# Antibody Fv mutations at a histidine-rich site on peptidyl-prolyl cis-trans isomerase C

This site on peptidyl-prolyl cis-trans isomerase C from Gammaproteobacteria mixes nonpolar side chains with histidines and acidic residues. A binder has to cover the nonpolar surface without leaving the neighbouring polar groups stripped of water and short of partners. The histidines complicate the choice, because their rings can donate hydrogen bonds, accept them or serve as flat packing surfaces.

Target sequence: MEIRHILLHTPLLVEPIIKNLEEGADFAQLAQEHSACPSAKDGGKLGNMSEQDFPAEIKEALESAPLGTVVGPIETHHGIHILRKDNRS

Starting Fv: VH: EVQLVQSGAEVKKPGESLKISCKGSGYTFTNYFIGWVRQMPGKGLEWMGDIIPLFGASYYSEKFKVQVTISADKSISTAYLQWSSLKASDTAMYYCARDKMFFPPTVDYWGQGTLVTVSS VL: DIVMTQTPLSLSVTPGQPASISCRSSQSVVNLKGNTLLHWYLQKPGQSPQLLIYEVSNRYEGVPDRFSGSGSGTDFTLKISRVEAEDVGVYYCMQLARSPITFGQGTKVEIK

Modelled complex:
């Protein structure tokens, strides 16, 4: 399972970015432009991951989410996290 | 039986490199941040920075941003703190600690500490 | 960075007497969900820090009820109703609402 990820240091970008993604914007491009995570240079790719690597709250959302749908926003002390499940392994 | 087990004490000279480790067990490693805390002799606690092993994202306080590197290898449940060139002022006790990611964050478990001594 | 300021930096207490430690944050320590992420730790001599109080006023598991936390806004207080010999050490407040996580300077508590 491949997962893409965006980390935003400011909550001000959360709603615009989620709306763009729901309207079909390129997740990889938004990650490259806005994500504070090192994976931004790879379009937010986290590599091969198991759903078991995630906390229960995220794991359940990822297991039930259709491919290409946004999971989040999720707050940590580093900012806001946005995830999406891709269909490539 | 959550444990954070750190690598042993180090005696080093100025200019040498060093990488110390923190291995988590008894819990799902990728569900938590791992932070590093410095305590200089007779001084208080300083949060140096932390890593989200799940995402590979490291964050540093401004004081430490260019002085150390924080990394993790999630395949072996281990976080690292490393210096490319130690200074005598790096002599301190270094703790790792875990922080819950998505529940209200709480730093609840600490490693035993790694004493680093840097002297000529 | 959020600066955490503790007062006093040192206390010398007669056994059985109360102690009170103040902590002030330079900014709000409330996250977007409304949690006040202010915690208290004790570092006993020669030991790693241990969690006493999380989110202002909640005692961590196993912490005696003589420890209590309170506060609002940017002003927080840890109280020990009756200091015992095992309470000796350095007490720290800590915020984790904003990165980087920051500690107060510490308050050393000693027995007279």
């Amino acid at each position: 399972m491949e997962i893409r990820h965006i980390l935003l240091h400011t909550p001000l970008l959360v709603e615009p970015i989620i709306k763009n993604l729901e309207e079909g914007a390129d997740f990889a491009q938004l990650a490259q432009e806005h994500s504070a995570c090192p994976s931004a240079k790879d379009g937010g790719k986290l590599g091969n991951m198991s759903e078991q690597d995630f906390p229960a709250e995220i794991k359940e959302a990822l297991e039930s989410a259709p491919l290409g749908t946004v999971v989040g926003p999720i707050e940590t002390h580093h900012g806001i996290h946005i995830l999406r499940k891709d269909n490539r392994s | 039986e959550v444990q954070l087990v750190q690598s042993g004490a180090e005696v080093k000279k100025p200019g040498e490199s060093l990488k110390i480790s923190c291995k988590g067990s008894g819990y799902t490693f990728t569900n938590y941040f791992i932070g590093w805390v410095r305590q200089m002799p007779g001084k208080g606690l300083e949060w140096m920075g932390d890593i989200i092993p799940l995402f590979g994202a490291s964050y540093y306080s401004e004081k430490f941003k260019v002085q150390v590197t924080i990394s993790a290898d999630k395949s072996i449940s281990t976080a690292y703190l490393q210096w490319s060139s130690l200074k005598a002022s790096d002599t301190a006790m270094y703790y790792c600690a875990r922080d819950k990611m998505f529940f209200p964050p709480t730093v609840d478990y600490w490693g035993q500490g790694t004493l680093v001594t840097v002297s000529s | 960075d959020i600066v955490m300021t503790q007062t006093p930096l040192s206390l010398s207490v007669t056994p059985g007497q109360p102690a009170s430690i103040s902590c002030r944050s330079s900014q709000s320590v409330v996250n977007l969900k409304g949690n006040t992420l202010l915690h208290w730790y004790l570092q006993k001599p020669g030991q790693s820090p241990q969690l006493l109080i999380y989110e202002v006023s909640n005692r961590y598991e196993g912490v005696p009820d003589r420890f209590s936390g309170s506060g609002s806004g940017t002003d927080f207080t840890l109280k020990i109703s009756r200091v015992e010999a095992e309470d000796v050490g350095v007490y720290y407040c800590m915020q984790l609402a904003r990165s980087p996580i920051t500690f107060g300077q510490g308050t050393k508590v000693e027995i007279k």

All structures and effects on binding described here come from computation, not experiment. Numbering runs sequentially along each chain and follows no antibody scheme. Binder residues are marked VH or VL, and unmarked residues belong to the target.

## VH F55N

VH F55N, in CDR-H2, sharply reduces predicted binding. In the starting design, the phenylalanine lies against target residues H5, L46, H81 and L83. With asparagine, the complex cannot be modelled reliably. A small polar amide is probably a poor substitute for a ring that covers leucines and histidines together.

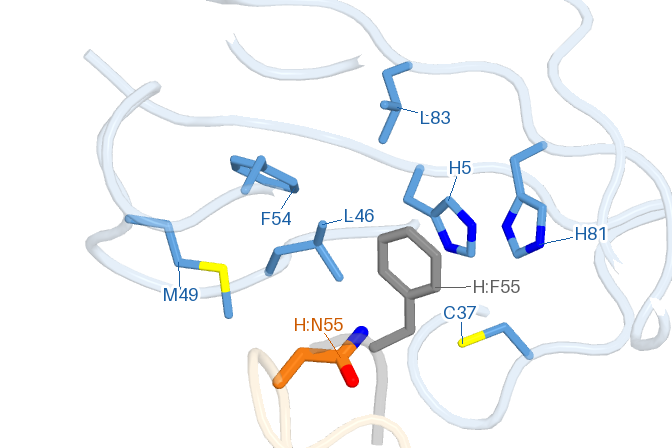
VH F55N is shown with the old side chain in gray, the new one in orange, and target residues including H5, L46, H81 and L83 in blue. In every panel, a dashed line is a polar contact in that particular model; only those that persist from model to model count as bonds in the text.

## VH N31I, L54V and D99Y with VL A97N

Combining VH N31I, VH L54V, VH D99Y and VL A97N reduces predicted binding relative to the start. VH I31 reaches F54 as well as P55, while the shorter VH V54 keeps M49 and F54 but loses D53. VH Y99 rests against H77, to which the aspartate forms a hydrogen bond. VL position 97 only grazes H77 in either form.

Elsewhere, VH M101 meets T76 and VL L96 meets H77, but VL L32 leaves P11 and VL K33 loses its backbone hydrogen bond to E75. The losses may outweigh the added packing, though no single mutation can be blamed.

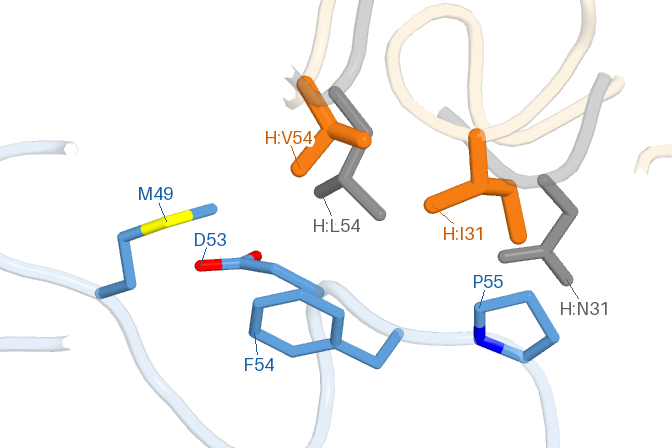
VH L54V and VH N31I appear beside target M49, D53, F54 and P55.

## VH F33Y

Predicted binding is reduced by VH F33Y in CDR-H1. The ring stays against T76, H77 and H78, the tyrosine adds a hydrogen bond to T76, and VH T30 gains packing against D53. These contacts do not explain the result. One possibility is that taking the hydroxyl out of water costs more than its new bond returns.

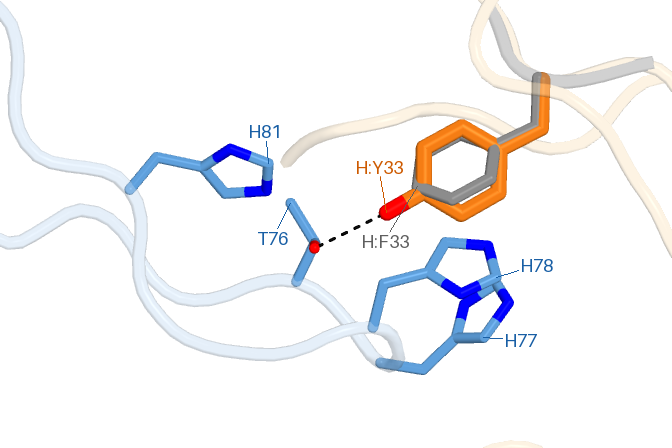
VH F33Y is drawn with target T76, H77, H78 and H81.

## VH A57S

VH A57S, in CDR-H2, improves predicted binding, and this variant becomes the current lead. Alanine only brushes C37 and P38, whereas serine forms a hydrogen bond to H78. VH I52 also gains contact with T76.

In exchange, VH F33 loses contact with H78, VL N31 loses E75, and the hydrogen bond from VH D99 to H77 disappears. The likely benefit is that serine gives H78 a polar partner while adding very little bulk.

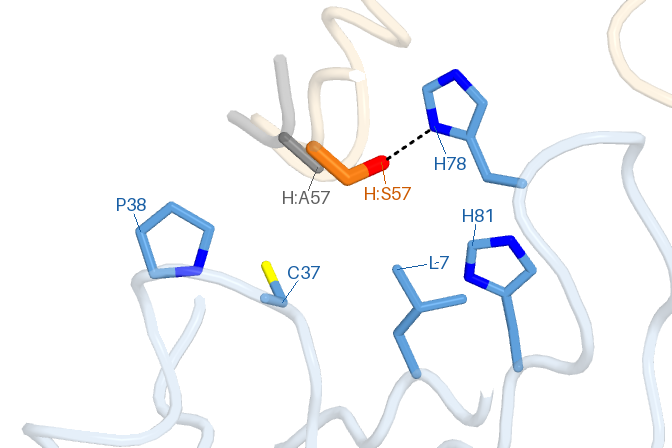
VH A57S is shown among target L7, C37, P38, H78 and H81.

## VH F102L

With VH F102L in CDR-H3, predicted binding is improved, so the mutation joins VH A57S in the current lead. Before the change, the phenylalanine touches P55, E57, I58, I74 and T76. Leucine keeps P55, E57 and I58 and gives up the others. Its smaller, branched side chain may fit this surface more comfortably than a rigid ring, even though it covers less.

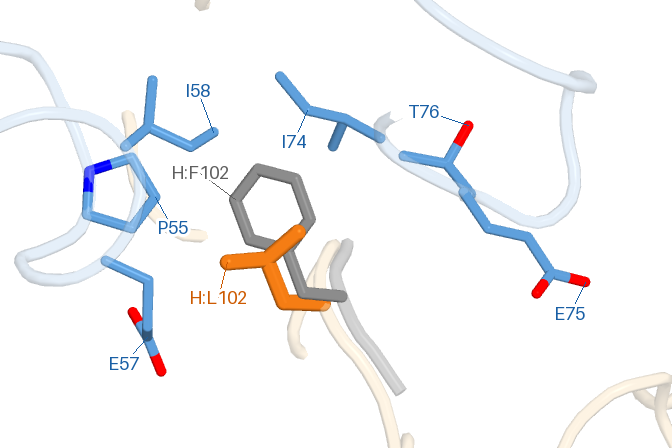
VH F102L appears with target P55, E57, I58, I74 and T76.

## VL L32Y

VL L32Y, in CDR-L1, greatly reduces predicted binding, and the current lead stands. Leucine lies against E75, and tyrosine retains that contact while reaching P11 and I80. The wider footprint does not account for the loss, although the larger ring may be hard to accommodate in these surroundings.

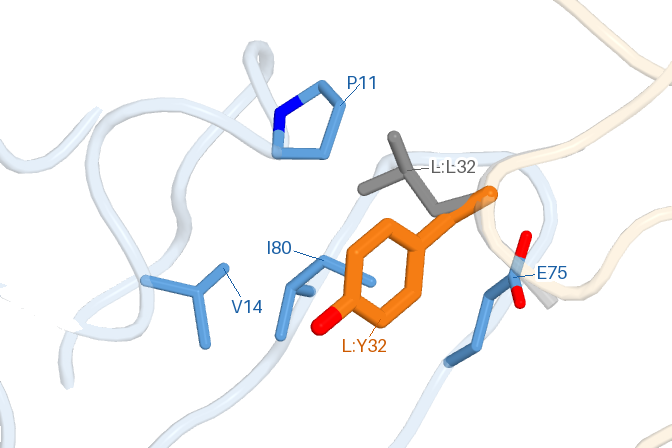
VL L32Y is shown near target P11, E75 and I80, with the old binder overlaid on the new pose.

## VH M101G

The CDR-H3 mutation VH M101G leaves predicted binding reduced. Methionine sits against P55 and T76, while glycine makes only glancing contact with E75 and T76. VH F33 picks up T76, but VH L102 loses E57 and VH F103 loses E75. Removing the side chain probably costs direct packing and also loosens the neighbouring part of the loop.

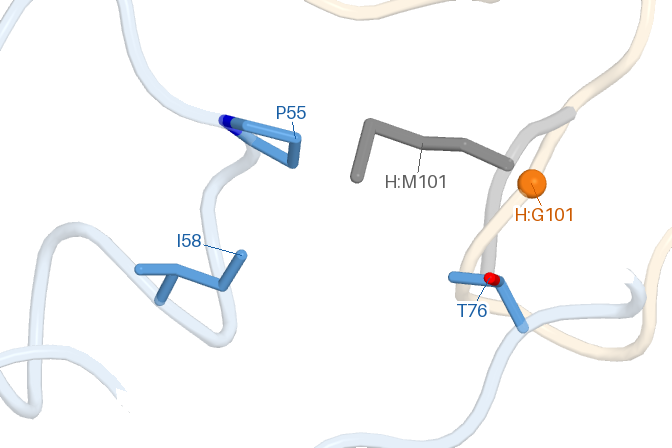
VH M101G is drawn beside target P55, I58 and T76.

## VH S57N

Predicted binding is strongly reduced by VH S57N. Asparagine keeps a hydrogen bond to H78 and adds contacts with L7 and C37. Around it, VH F33 gains T76 and H78 and VH F55 gains F54, but VH I52 loses T76, and both VH T30 and VH L54 lose their packing against D53.

A bond to H78 is evidently not enough. The larger amide may push CDR-H2 out of its preferred position.

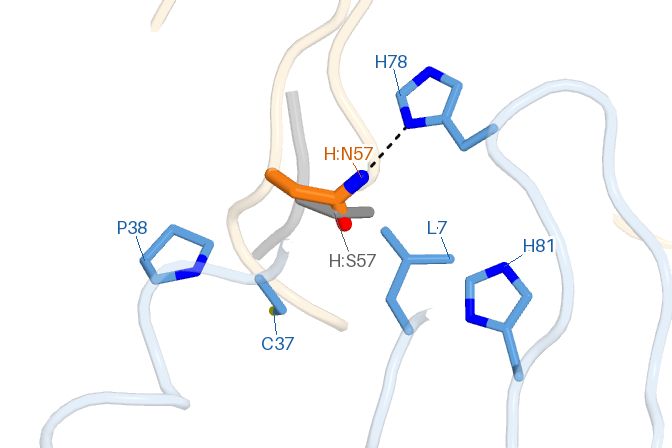
VH S57N appears among target L7, C37, P38, H78 and H81.

## VH S58D and Y59S with VL L32Y and K33Q

Together, VH S58D, VH Y59S, VL L32Y and VL K33Q improve predicted binding, and all four pass into the current lead. In CDR-H2, the contacts change little: VH position 58 still skims H78, and VH S59 rests against H78 as the tyrosine does.

The visible gains are in CDR-L1. Where leucine touches only E75, VL Y32 adds P11 and a backbone hydrogen bond to E75. VL K33 hardly reaches E75, but VL Q33 lies against it and bonds to it through both backbone and side chain. A well-placed neutral amide can thus engage a glutamate more closely than a lysine does.

This network is a plausible source of the improvement, but no mutation can be credited separately. VL L32Y alone is strongly unfavourable, so its companions appear to alter or offset its effect.

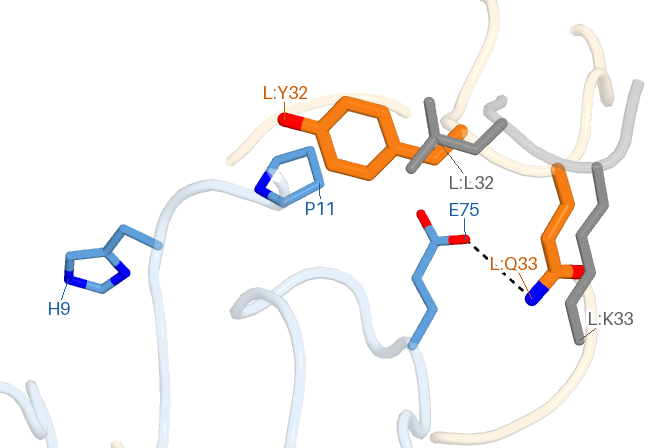
VL L32Y and VL K33Q are shown with target H9, P11 and E75.

## VH S57Q

VH S57Q brings a large reduction in predicted binding. Glutamine touches L7, C37 and H78 but lacks serine's hydrogen bond to H78. As in the asparagine variant, VH F33 gains T76 and H78 while VH I52 loses T76. Both amides fare badly, with or without the bond, which suggests that space is limited here.

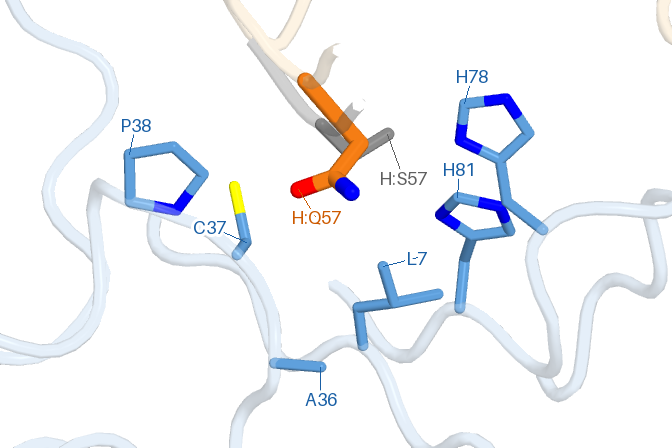
VH S57Q is drawn with target residues including L7, C37, P38 and H78.

## VH V107I

Predicted binding is reduced with VH V107I in CDR-H3. Neither valine nor isoleucine makes a lasting contact with the target, so the interface offers no explanation. The extra carbon may act indirectly, through packing within the Fv.

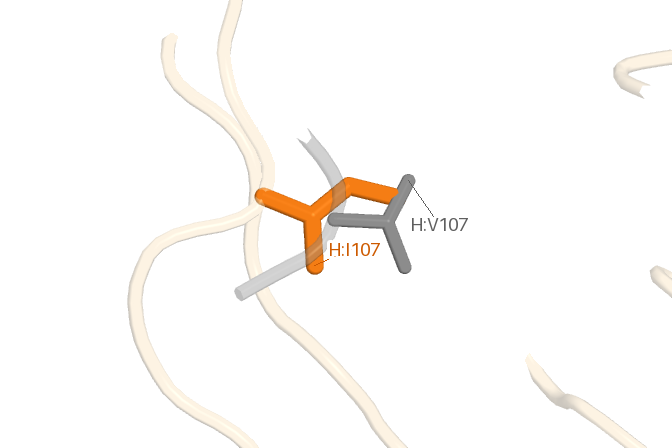
VH V107I is shown with no target residue near enough to be drawn.

## VH F55Y

VH F55Y severely reduces predicted binding. In the current lead, the phenylalanine nestles against H5, H81 and L83, but the tyrosine variant has no dependable placement on the target. Keeping an aromatic ring does not suffice. The added hydroxyl may lack either room or a hydrogen-bond partner.

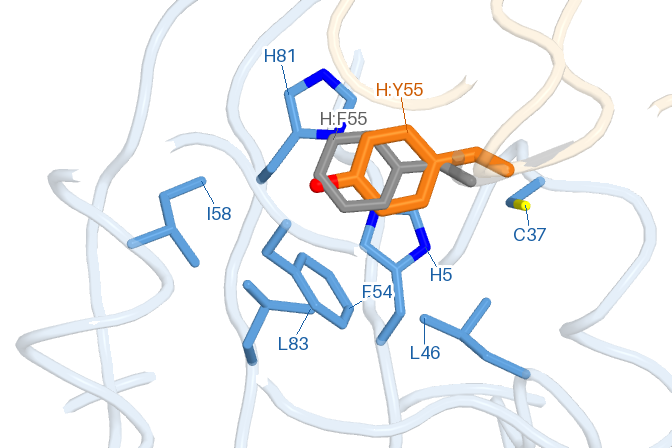
VH F55Y appears among target residues including H5, L46, H81 and L83.

## VH F55Q

With VH F55Q, predicted binding is again greatly reduced. The phenylalanine's fit against H5, H81 and L83 gives way to a complex too uncertain to interpret. Glutamine is longer than asparagine but similarly polar. Taken together, the replacements suggest that this patch favours a nonpolar side chain about the size of phenylalanine.

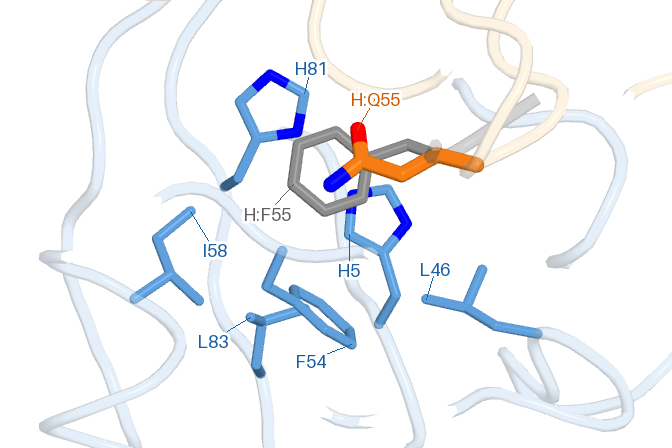
VH F55Q is overlaid on the earlier design's pose, near target H5, L46, H81 and L83.

## VL Y32D

VL Y32D reduces predicted binding. The tyrosine's contacts with P11 and E75 are lost, along with its backbone hydrogen bond, and aspartate places a negative charge close to the acidic E75. VH F103 gains T76, but VL Q33 loses its backbone bond to E75 and VL I101 leaves H77. Charge repulsion and lost packing probably both contribute.

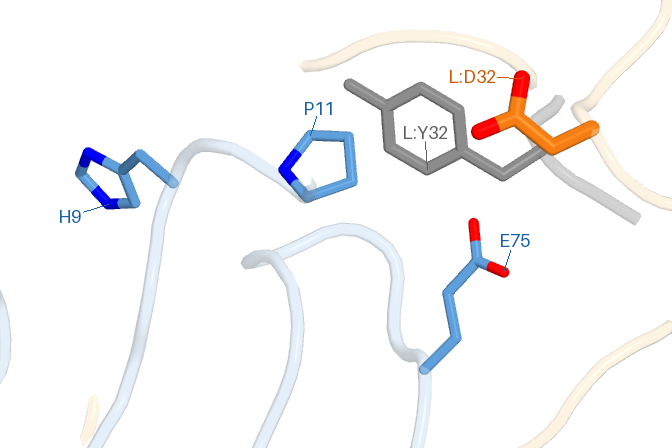
VL Y32D is drawn beside target H9, P11 and E75.

## VH D50K

Predicted binding is sharply reduced by the charge reversal VH D50K in CDR-H2. Aspartate forms hydrogen bonds to H77 and H78 and lies against H77, whereas the lysine variant yields no trustworthy bound model. Lysine is longer, and its charged amine cannot accept hydrogen bonds, so it is unlikely to serve these histidines as a carboxylate does.

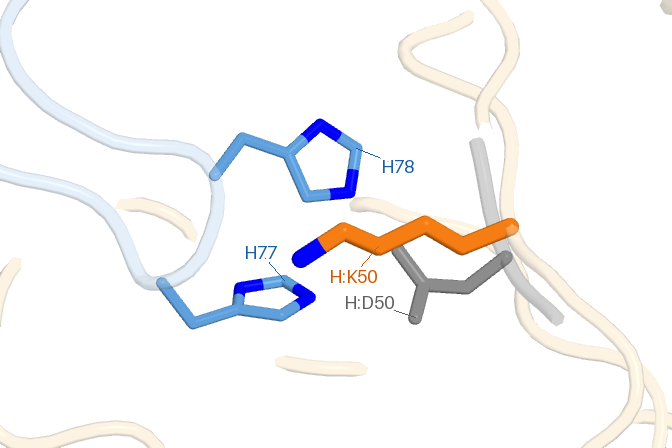
VH D50K is overlaid on the earlier design's pose, next to target H77 and H78.

## The final design and what the target favours

The best design carries VH A57S, S58D, Y59S and F102L, together with VL L32Y and K33Q. Its predicted binding is greatly improved over the start, and its interface is modelled with confidence.

Final Fv: VH: EVQLVQSGAEVKKPGESLKISCKGSGYTFTNYFIGWVRQMPGKGLEWMGDIIPLFGSDSYSEKFKVQVTISADKSISTAYLQWSSLKASDTAMYYCARDKMLFPPTVDYWGQGTLVTVSS VL: DIVMTQTPLSLSVTPGQPASISCRSSQSVVNYQGNTLLHWYLQKPGQSPQLLIYEVSNRYEGVPDRFSGSGSGTDFTLKISRVEAEDVGVYYCMQLARSPITFGQGTKVEIK

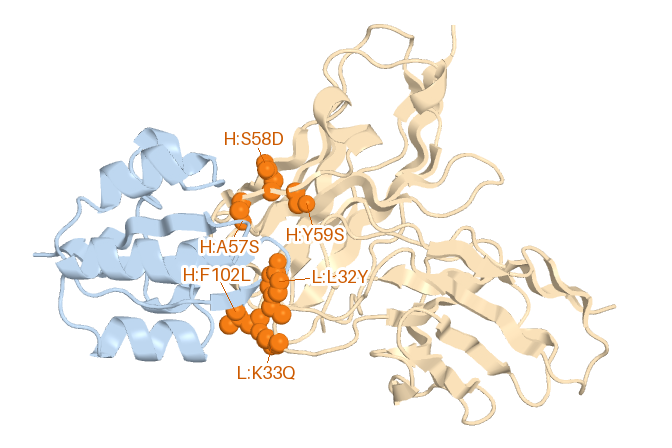
The whole final complex is shown with the target in pale blue, the binder in pale orange and the side chains that differ from the start as orange spheres.

The predictions favour compact polar partners for target H77 and H78: aspartate at VH 50, which bonds to both, and serine at VH 57, which bonds to H78. VH F33, VH I52, VH S59 and VL I101 pack around this pair, and VL S99 bonds to the backbone of H77.

On the more hydrophobic surfaces, they favour phenylalanine at VH 55 against H5, H81 and L83, with methionine at VH 101 and leucine at VH 102 around P55. VH L54 covers M49 and F54, although it is never varied alone. At E75, the preferred arrangement is VL Y32 with the hydrogen-bonding VL Q33, a pairing supported only in combination with VH D58 and VH S59.

The predictions argue against polar groups at VH 55, larger amides at VH 57, lysine at VH 50 and an acid at VL 32. Tyrosine at VH 33, glycine at VH 101 and isoleucine at VH 107 are also disfavoured. Across this site, suitable size and well-placed polar groups appear to matter more for predicted binding than a wider spread of contacts.